# Designing an antibody Fv against spore-associated protein A

The target is spore-associated protein A from Thermomonosporaceae, possibly a single domain of it: MRKIKRGAAVLVGVAATATASMSMAGPASAESLAAANCGSGYTQRDYLYAGDSANVKIVLFRKGNSACVVTWKQGGSIDNNVEISAWVDAIPGPLVGDKGRYARYAGPVKVTGDCVNWGGSYGTYENYSKPC

Starting Fv, with VH and VL each numbered sequentially: VH: QVQLQQSGPELVRPGVSVKISCKGSGYTFTDYYMHWVKQSHAESLEWIGVIDPEDGDTNYNQKFKDKATMTVDISSSTAYLELARLTSEDSAIYYCARSAFLLFYFTYWGQGTLVTVSS VL: DIVMTQTPKFLLVSAGDKVTITCKASQSVGRFLTWYQQKPGQSPKLLIYYASTRHAGVPDRFTGSGYGTDFTFTISTVQAEDLAVYFCQQGFGRPKTFGGGTKVEIK

This is the structural model for those sequences.
């Protein structure tokens, strides 16, 4: 997989290359790749789905008051050309987002704060946390 | 720079359909989602829905699901809104509006297309 | 649907006056609240997004604030060219919804 970031001249993807055969390993392998991108010490705290068939899973990871959001394509949506996004919004603080026609996932996007809002999208479908 | 140019005014009879257009220029048409908004009078704006110009995928406000059909033609960088079985309640100005980076707000608006339904 | 209640509906002011417009959401929209200006005969124009971030080229006299359900838009010293209808819009929930507008007229 070479489409980690949108519009990169060099499209470098780790997850997509063995994806058809690695899909037999189960859904956690895509989440494991995105969790590795947040960094050590992050743990899953919450999640949401977007798309009419749960085409993506949007996951909030935490390490202390640091928040990291990743949006993964699932099942038959993996490697399709549908645009996905992930975003996280510190209150107070910055909003950080990532979107593109990625093969596997959008993000990681990170902010620091106890109060965060977060979400993502799959094409025209979107979902969000309850506002803090 | 970025421009959204809409087709001209429509005067139509009740019961027919109308199809209005929105041509995008000054940007890569398939990189940004297109929205449509109805303005029935000076203080009444309603979101109709959003279309991804890359693949034509749509998401509608439930209120407009049986009234409006959004499509695109990538080769002409043009979005379309078709309104079916028109009644006087459909008389309005219709705007196309281009999405921001995320889907929260509309950065650019077309000039609007007046649709008048009269008997 | 998230109902956006905008007040007042109408203001008649003199050049140099301060204008304050409020927008209340029926449920929290975080900071995903946008303000548009619609001058007579024109389409809406983006002024402020994310509650308080001014779009490029928007004069400093236009400011926004708020979080959650209560939002305020201010023109610090109104000018004749600011004659318009102003709308808030929430982008958090589906469908996206607009306030009822505030018409600002200058004496």
């Amino acid at each position: 997989m070479r489409k980690i970031k949108r519009g990169a001249a060099v499209l470098v993807g780790v997850a997509a290359t063995a994806t058809a055969s690695m899909s037999m390993a189960g859904p956690a392998s895509a989440e494991s790749l995105a969790a590795a991108n947040c960094g050590s010490g992050y743990t899953q705290r919450d999640y949401l789905y977007a798309g009419d068939s749960a085409n993506v899973k949007i996951v909030l990871f935490r390490k202390g008051n640091s928040a990291c959001v990743v949006t993964w394509k699932q099942g038959g949506s993996i490697d399709n050309n549908v645009e996905i996004s992930a975003w996280v919004d510190a209150i107070p603080g910055p909003l950080v987002g990532d979107k593109g026609r990625y093969a596997r996932y959008a993000g990681p996007v990170k902010v620091t704060g106890d109060c965060v809002n977060w979400g993502g999208s799959y094409g025209t479908y979107e979902n969000y946390s309850k506002p803090c | 720079q970025v421009q959204l140019q809409q087709s001209g005014p429509e005067l139509v009879r009740p019961g027919v359909s109308v199809k209005i257009s929105c041509k995008g220029s000054g940007y890569t048409f398939t990189d940004y989602y297109m929205h449509w908004v109805k303005q029935s009078h000076a203080e009444s704006l309603e979101w109709i829905g959003v279309i991804d110009p890359e693949d034509g995928d749509t998401n509608y406000n439930q209120k407009f699901k049986d009234k409006a059909t959004m499509t695109v033609d990538i080769s002409s960088s043009t979005a379309y809104l078709e309104l079916a079985r028109l009644t006087s309640e459909d008389s309005a100005i219709y705007y196309c509006a281009r999405s921001a980076f995320l889907l929260f707000y509309f950065t650019y608006w077309g000039q609007g297309t007046l649709v008048t339904v009269s008997s | 649907d998230i109902v956006m209640t905008q007040t007042p509906k109408f203001l008649l002011v003199s050049a140099g006056d301060k204008v304050t417009i409020t927008c209340k959401a029926s449920q929290s929209v975080g900071r995903f609240l946008t303000w548009y200006q619609q001058k007579p005969g024109q389409s809406p124009k983006l002024l402020i997004y994310y509650a308080s971030t001014r779009h490029a080229g928007v004069p400093d006299r236009f400011t926004g604030s708020g979080y959650g359900t209560d939002f305020t838009f201010t023109i610090s010293t109104v000018q004749a060219e600011d004659l318009a209808v102003y709308f808030c819009q929430q982008g958090f929930g589906r469908p996206k919804t607009f306030g009822g507008g505030t018409k600002v007229e200058i004496k």

All structures and binding effects here are computed predictions, not measurements.

## The VL loops and CDR-H2

True or false: is VL F32P/G91L predicted to strengthen binding? VL F32, in CDR-L1, packs against target W87, D89 and L95, while VL G91, in CDR-L3, has no stable target contact.

Result: False; predicted binding gets much weaker than in the starting design, which remains the running best. Neither new residue holds a contact, the pose shifts, and VH Y33 loses its packing on target E83. Proline may distort its loop, or leucine may crowd the space beside it; this variant cannot separate the two.

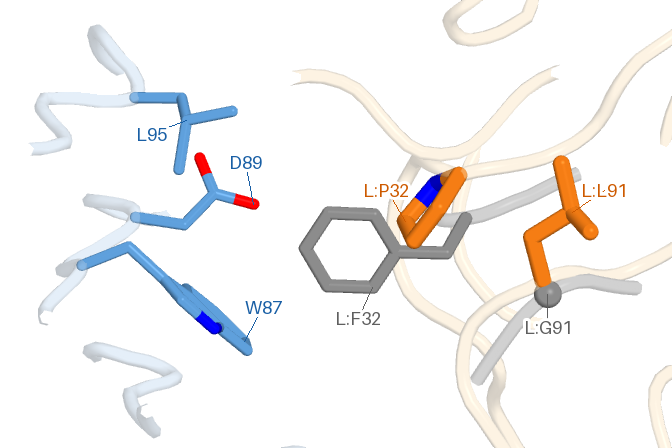
VL F32P/G91L with target W87, D89 and L95, showing old side chains in gray, new ones in orange and target residues in blue. Each close-up shows one of several predicted models, with close polar atoms joined by dashes; the discussion ignores those that don't recur across predictions.

What verdict would you give VH D57L? This CDR-H2 aspartate hydrogen-bonds to target T124.

Result: Neutral; predicted binding is flat, and the replacement is not kept. Leucine only grazes target V82 and T124, but the VH T58 backbone gains a hydrogen bond to T124, which may offset the lost one.

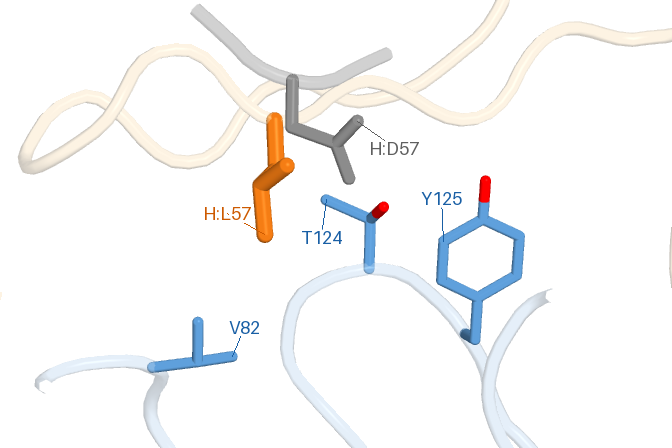
VH D57L with target V82, T124 and Y125.

Should you prioritize VL Y50W when choosing binders to make? The tyrosine, in CDR-L2, rests against target L95.

Result: No, deprioritize it; predicted binding falls sharply. Tryptophan also rests against L95, so the contacts do not explain the drop. Its larger ring may fit poorly, or the tyrosine hydroxyl may be missed.

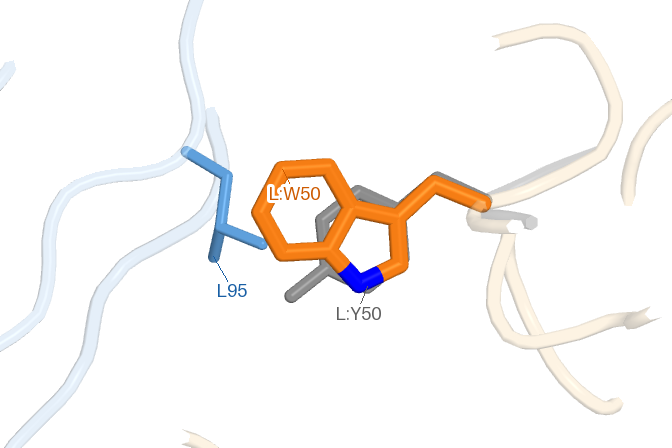
VL Y50W with target L95.

Does VL G91A compromise predicted binding? This CDR-L3 glycine has no lasting contact with the target.

Result: Yes, predicted binding is badly compromised. Alanine just brushes target E126, and VH L102 gains packing on target K99. Since even a methyl group is costly, the loop probably needs glycine's small size or backbone freedom, which could also account for the first variant.

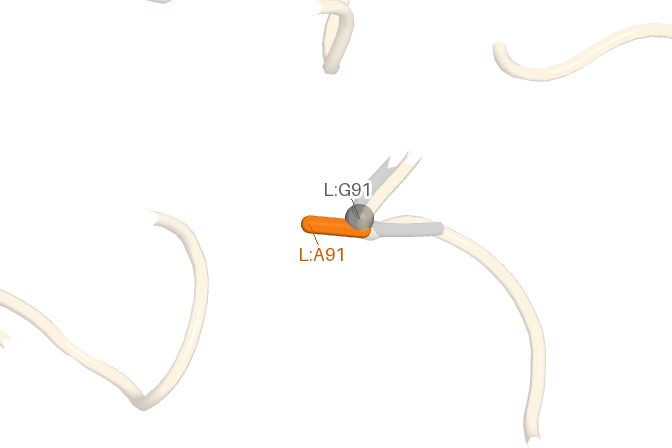
VL G91A, with no target residue close enough to be drawn.

How does predicted affinity change with VH V50M? This CDR-H2 valine packs against target T124.

Result: Predicted affinity falls steeply, and the starting design is still the running best. The variant yields no reliable pose, so its contacts cannot be read. A compact, branched side chain may fit beneath T124 where a long, flexible one cannot.

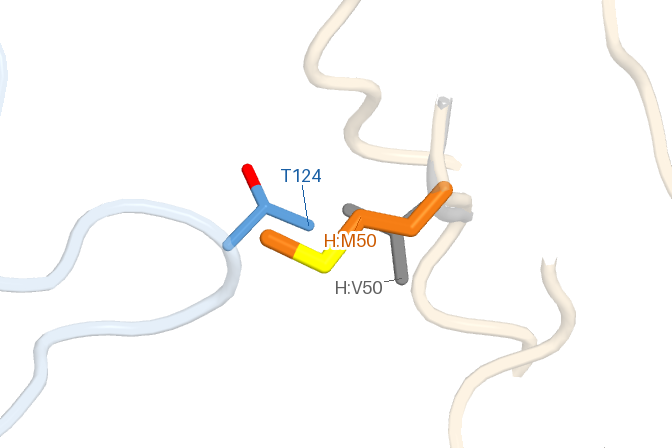
VH V50M with target T124.

## The CDR3 loops and their neighbours

True or false: is VL F92Y predicted to strengthen binding? VL F92, in CDR-L3, packs on target Y128 and P131, and its backbone hydrogen-bonds to Y128.

Result: True, predicted binding improves, and this variant becomes the running best. Tyrosine keeps those contacts, adds packing on target W87, and forms hydrogen bonds with target S129, including its backbone. The likely advantage is a hydroxyl that finds polar partners while the ring goes on packing.

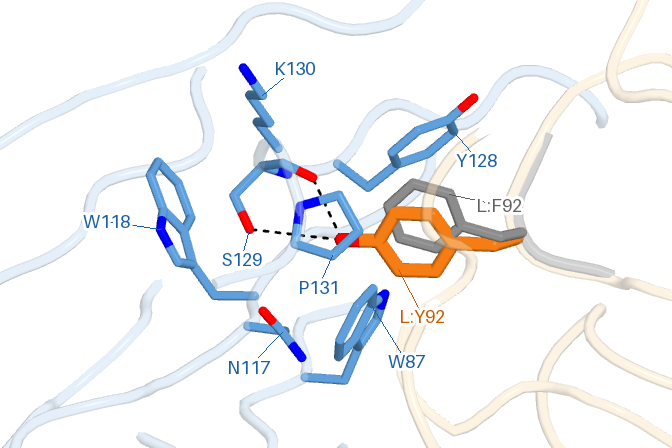
VL F92Y with target W87, Y128, S129 and P131.

What verdict would you give VH F101I? VH F101, in CDR-H3, lies against target K99 and hydrogen-bonds to it through the backbone.

Result: Unfavourable; predicted binding goes far down, so the replacement is dropped. Isoleucine keeps both contacts, but VH Y33 loses its packing on target T124, and VH L103 its packing on target E126. A flat ring may suit the lysine's long side chain, and support the loop, better than a branched group does.

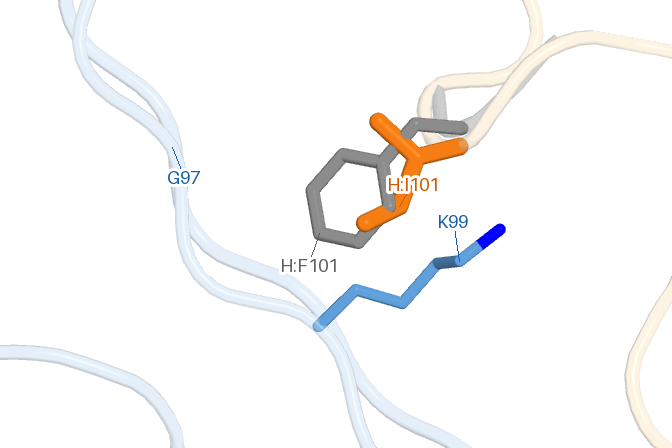
VH F101I with target G97 and K99.

Should you prioritize VH A100S with VL S28I? VH A100, in CDR-H3, only skims target K99, and VL S28, in CDR-L1, packs on target P131.

Result: No, pass it over; predicted binding falls a long way. The new serine still skims K99 and the isoleucine still packs on P131. The contacts offer no explanation, and neither replacement can be singled out.

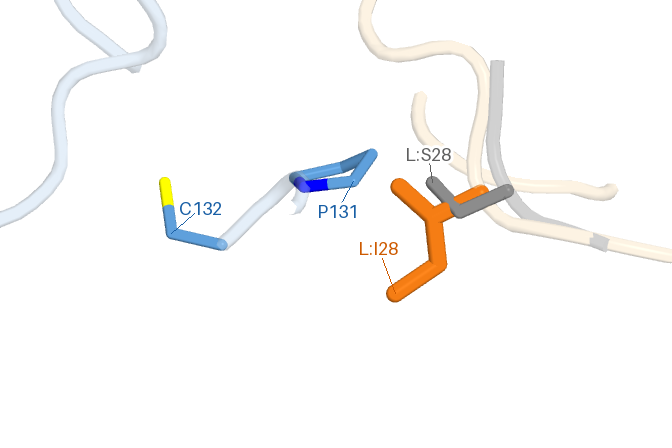
VL S28I with target P131 and C132.

Does VH D55N with VL F32L compromise predicted binding? VH D55, in CDR-H2, lightly touches target V82, while VL F32 packs against target W87, D89 and L95.

Result: It doesn't; predicted binding strengthens, and both replacements join VL F92Y in the running best. Asparagine still only grazes V82, and leucine packs on W87 alone. Hydrogen bonds from VH Y33 to target E83 and VH D57 to target T124 also disappear, so the contacts do not explain the gain. Removing a negative charge in the region of E83 might help, as might a smaller hydrophobic group beside W87, but neither is tested alone.

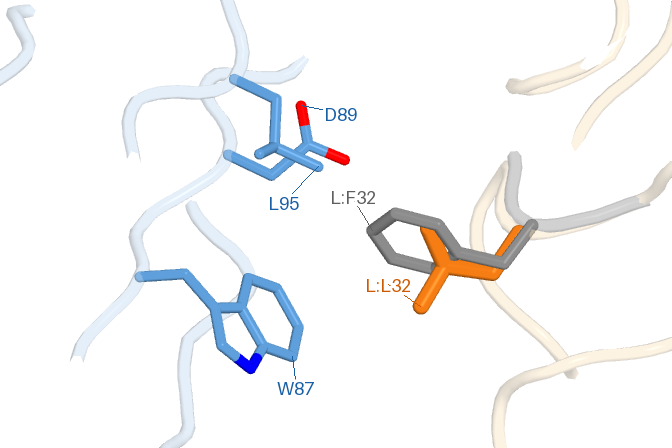
VL F32L with target W87, D89 and L95.

How does predicted affinity change with VH L102F and VL R31S together? VH L102, in CDR-H3, packs on target W87. VL R31, in CDR-L1, packs on target D89 and I91, forms a salt bridge with D89, and hydrogen-bonds to the target G93 backbone.

Result: Predicted affinity falls sharply, and neither replacement is kept. Phenylalanine leaves W87 for target S85, G97, D98 and K99. Serine hydrogen-bonds to D89 but cannot supply arginine's charge or reach. VL Y50 also loses target L95, and VL Y67 its hydrogen bond to target N117. Either replacement could be responsible.

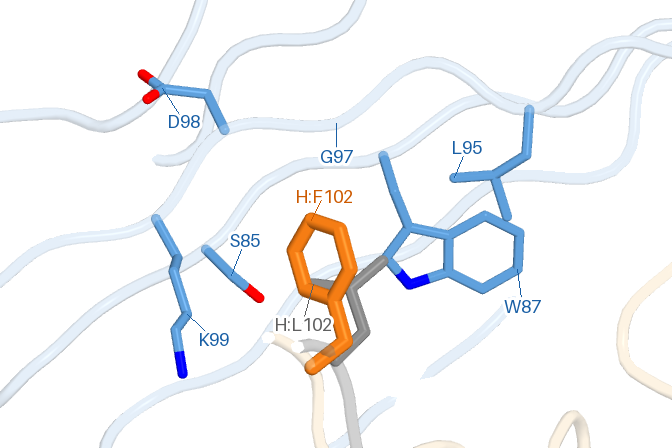
VH L102F with target S85, W87, L95, G97, D98 and K99.

## The VH loops and CDR-L1

True or false: is VH Y33F/D57Y predicted to strengthen binding? VH Y33, in CDR-H1, packs on target E83, G123 and T124 and hydrogen-bonds to the G123 backbone. VH D57 now makes only glancing contact with T124.

Result: False; predicted binding is essentially unchanged, and the running best stands. Phenylalanine keeps the packing without the hydrogen bond, and the new tyrosine packs on target V82. The ring at VH 33 may matter more than its hydroxyl, although a loss and a gain could be cancelling.

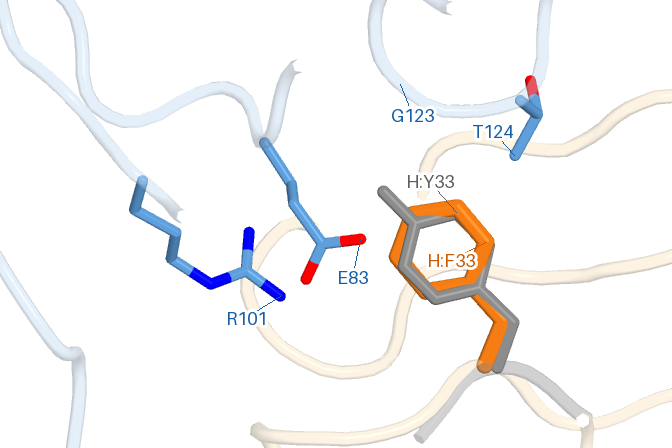
VH Y33F with target E83, R101, G123 and T124.

What verdict would you give VH D57F/L103N? VH D57 sits just within reach of target T124, and VH L103, in CDR-H3, packs on target E126.

Result: Neutral; predicted binding is level, so neither is carried forward. Phenylalanine grazes target V82 and T124, and asparagine hardly meets E126. Gains elsewhere, such as VH F104 on target L95, accompany losses, such as VL L32 on target W87. With leucine, tyrosine and phenylalanine all accepted, VH 57 looks permissive.

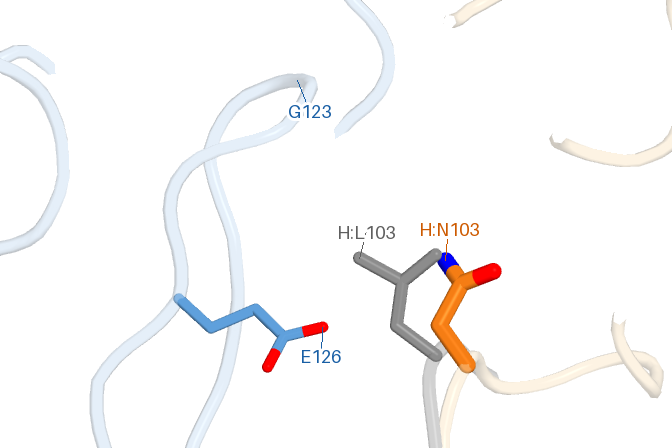
VH L103N with target G123 and E126.

Should you prioritize VL V29I? This CDR-L1 valine makes slight contact with target P131.

Result: There is no particular reason to; predicted binding is unchanged, and valine stays. Isoleucine touches P131 just as lightly, so its extra carbon apparently finds nothing useful to pack against.

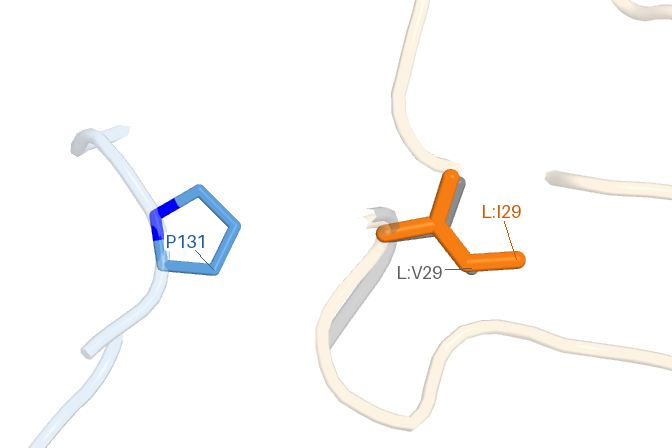
VL V29I with target P131.

Does VH L102G compromise predicted binding? The CDR-H3 leucine lies against target W87.

Result: Yes, predicted binding is weaker, and leucine is retained. Glycine loses W87 and only brushes target K99. VH F101 gains packing on target G97 but loses its backbone hydrogen bond to K99, and VH Y33 stops packing on target T124. Leucine probably both covers the tryptophan and steadies the loop.

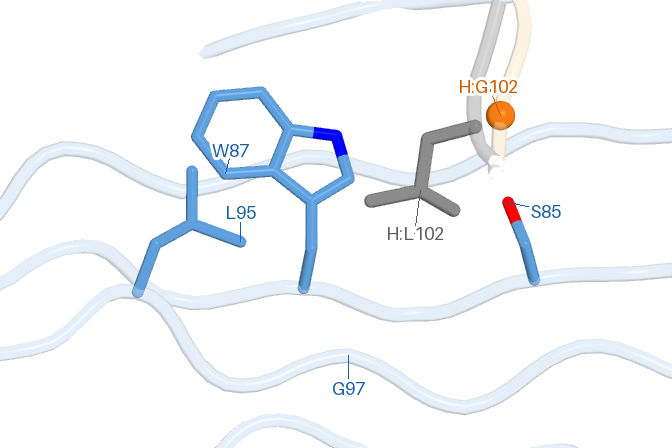
VH L102G with target S85, W87, L95 and G97.

How does predicted affinity change with VL S28M/R31Y? In CDR-L1, VL S28 packs on target P131, while VL R31 pairs with target D89, packs on I91 and hydrogen-bonds to the G93 backbone.

Result: Predicted affinity falls steeply, and the variant is set aside. Methionine still meets P131, but tyrosine keeps only the I91 packing. VH F104 and VL L32 both lose target W87. The missing salt bridge is a plausible cause, though the methionine may contribute.

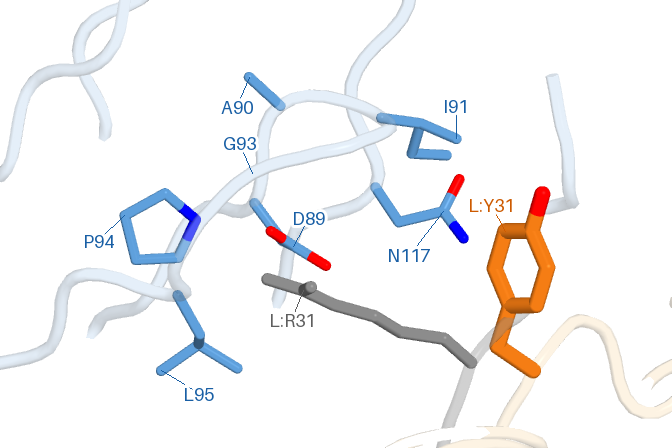
VL R31Y with target D89, I91, G93 and L95.

## The whole interface

The best design overall carries VH D55N and VL F32L/F92Y. It has a confidently modelled interface and is predicted to bind far better than the start.

Final sequence: VH: QVQLQQSGPELVRPGVSVKISCKGSGYTFTDYYMHWVKQSHAESLEWIGVIDPENGDTNYNQKFKDKATMTVDISSSTAYLELARLTSEDSAIYYCARSAFLLFYFTYWGQGTLVTVSS VL: DIVMTQTPKFLLVSAGDKVTITCKASQSVGRLLTWYQQKPGQSPKLLIYYASTRHAGVPDRFTGSGYGTDFTFTISTVQAEDLAVYFCQQGYGRPKTFGGGTKVEIK

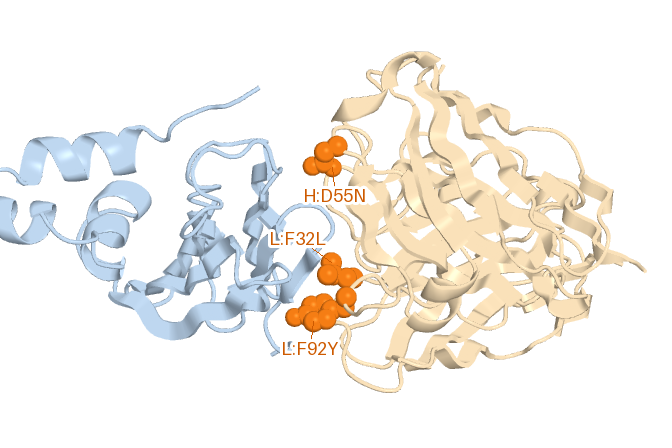
The final complex, with the target pale blue, the binder pale orange and side chains that differ from the start as orange spheres.

The predictions favor hydrophobic cover for target W87, supplied by VH L102, VH F104 and VL L32. They favor tyrosine at VL 92, packing on target Y128 and P131 and hydrogen-bonding to S129. Other preferred side chains are phenylalanine at VH 101 against target K99, tyrosine at VL 50 against L95, and valine at VH 50 with an aromatic ring at VH 33 against T124.

Complementary charges surround this packing: VL R31 meets target D89, VL R94 and K96 meet target E126, and VH D52 meets target R101. Only VL R31 is varied here, always alongside another replacement, but both variants lose heavily in predicted binding.

The predictions argue against adding a side chain at VL 91, using larger residues at VH 50 or VL 50, and trading VH F101 for isoleucine or VH L102 for glycine. Bulky groups at VL 28 appear only in poorly performing pairs and warrant caution. VH 57 and VL 29 tolerate the replacements tried, without a predicted gain.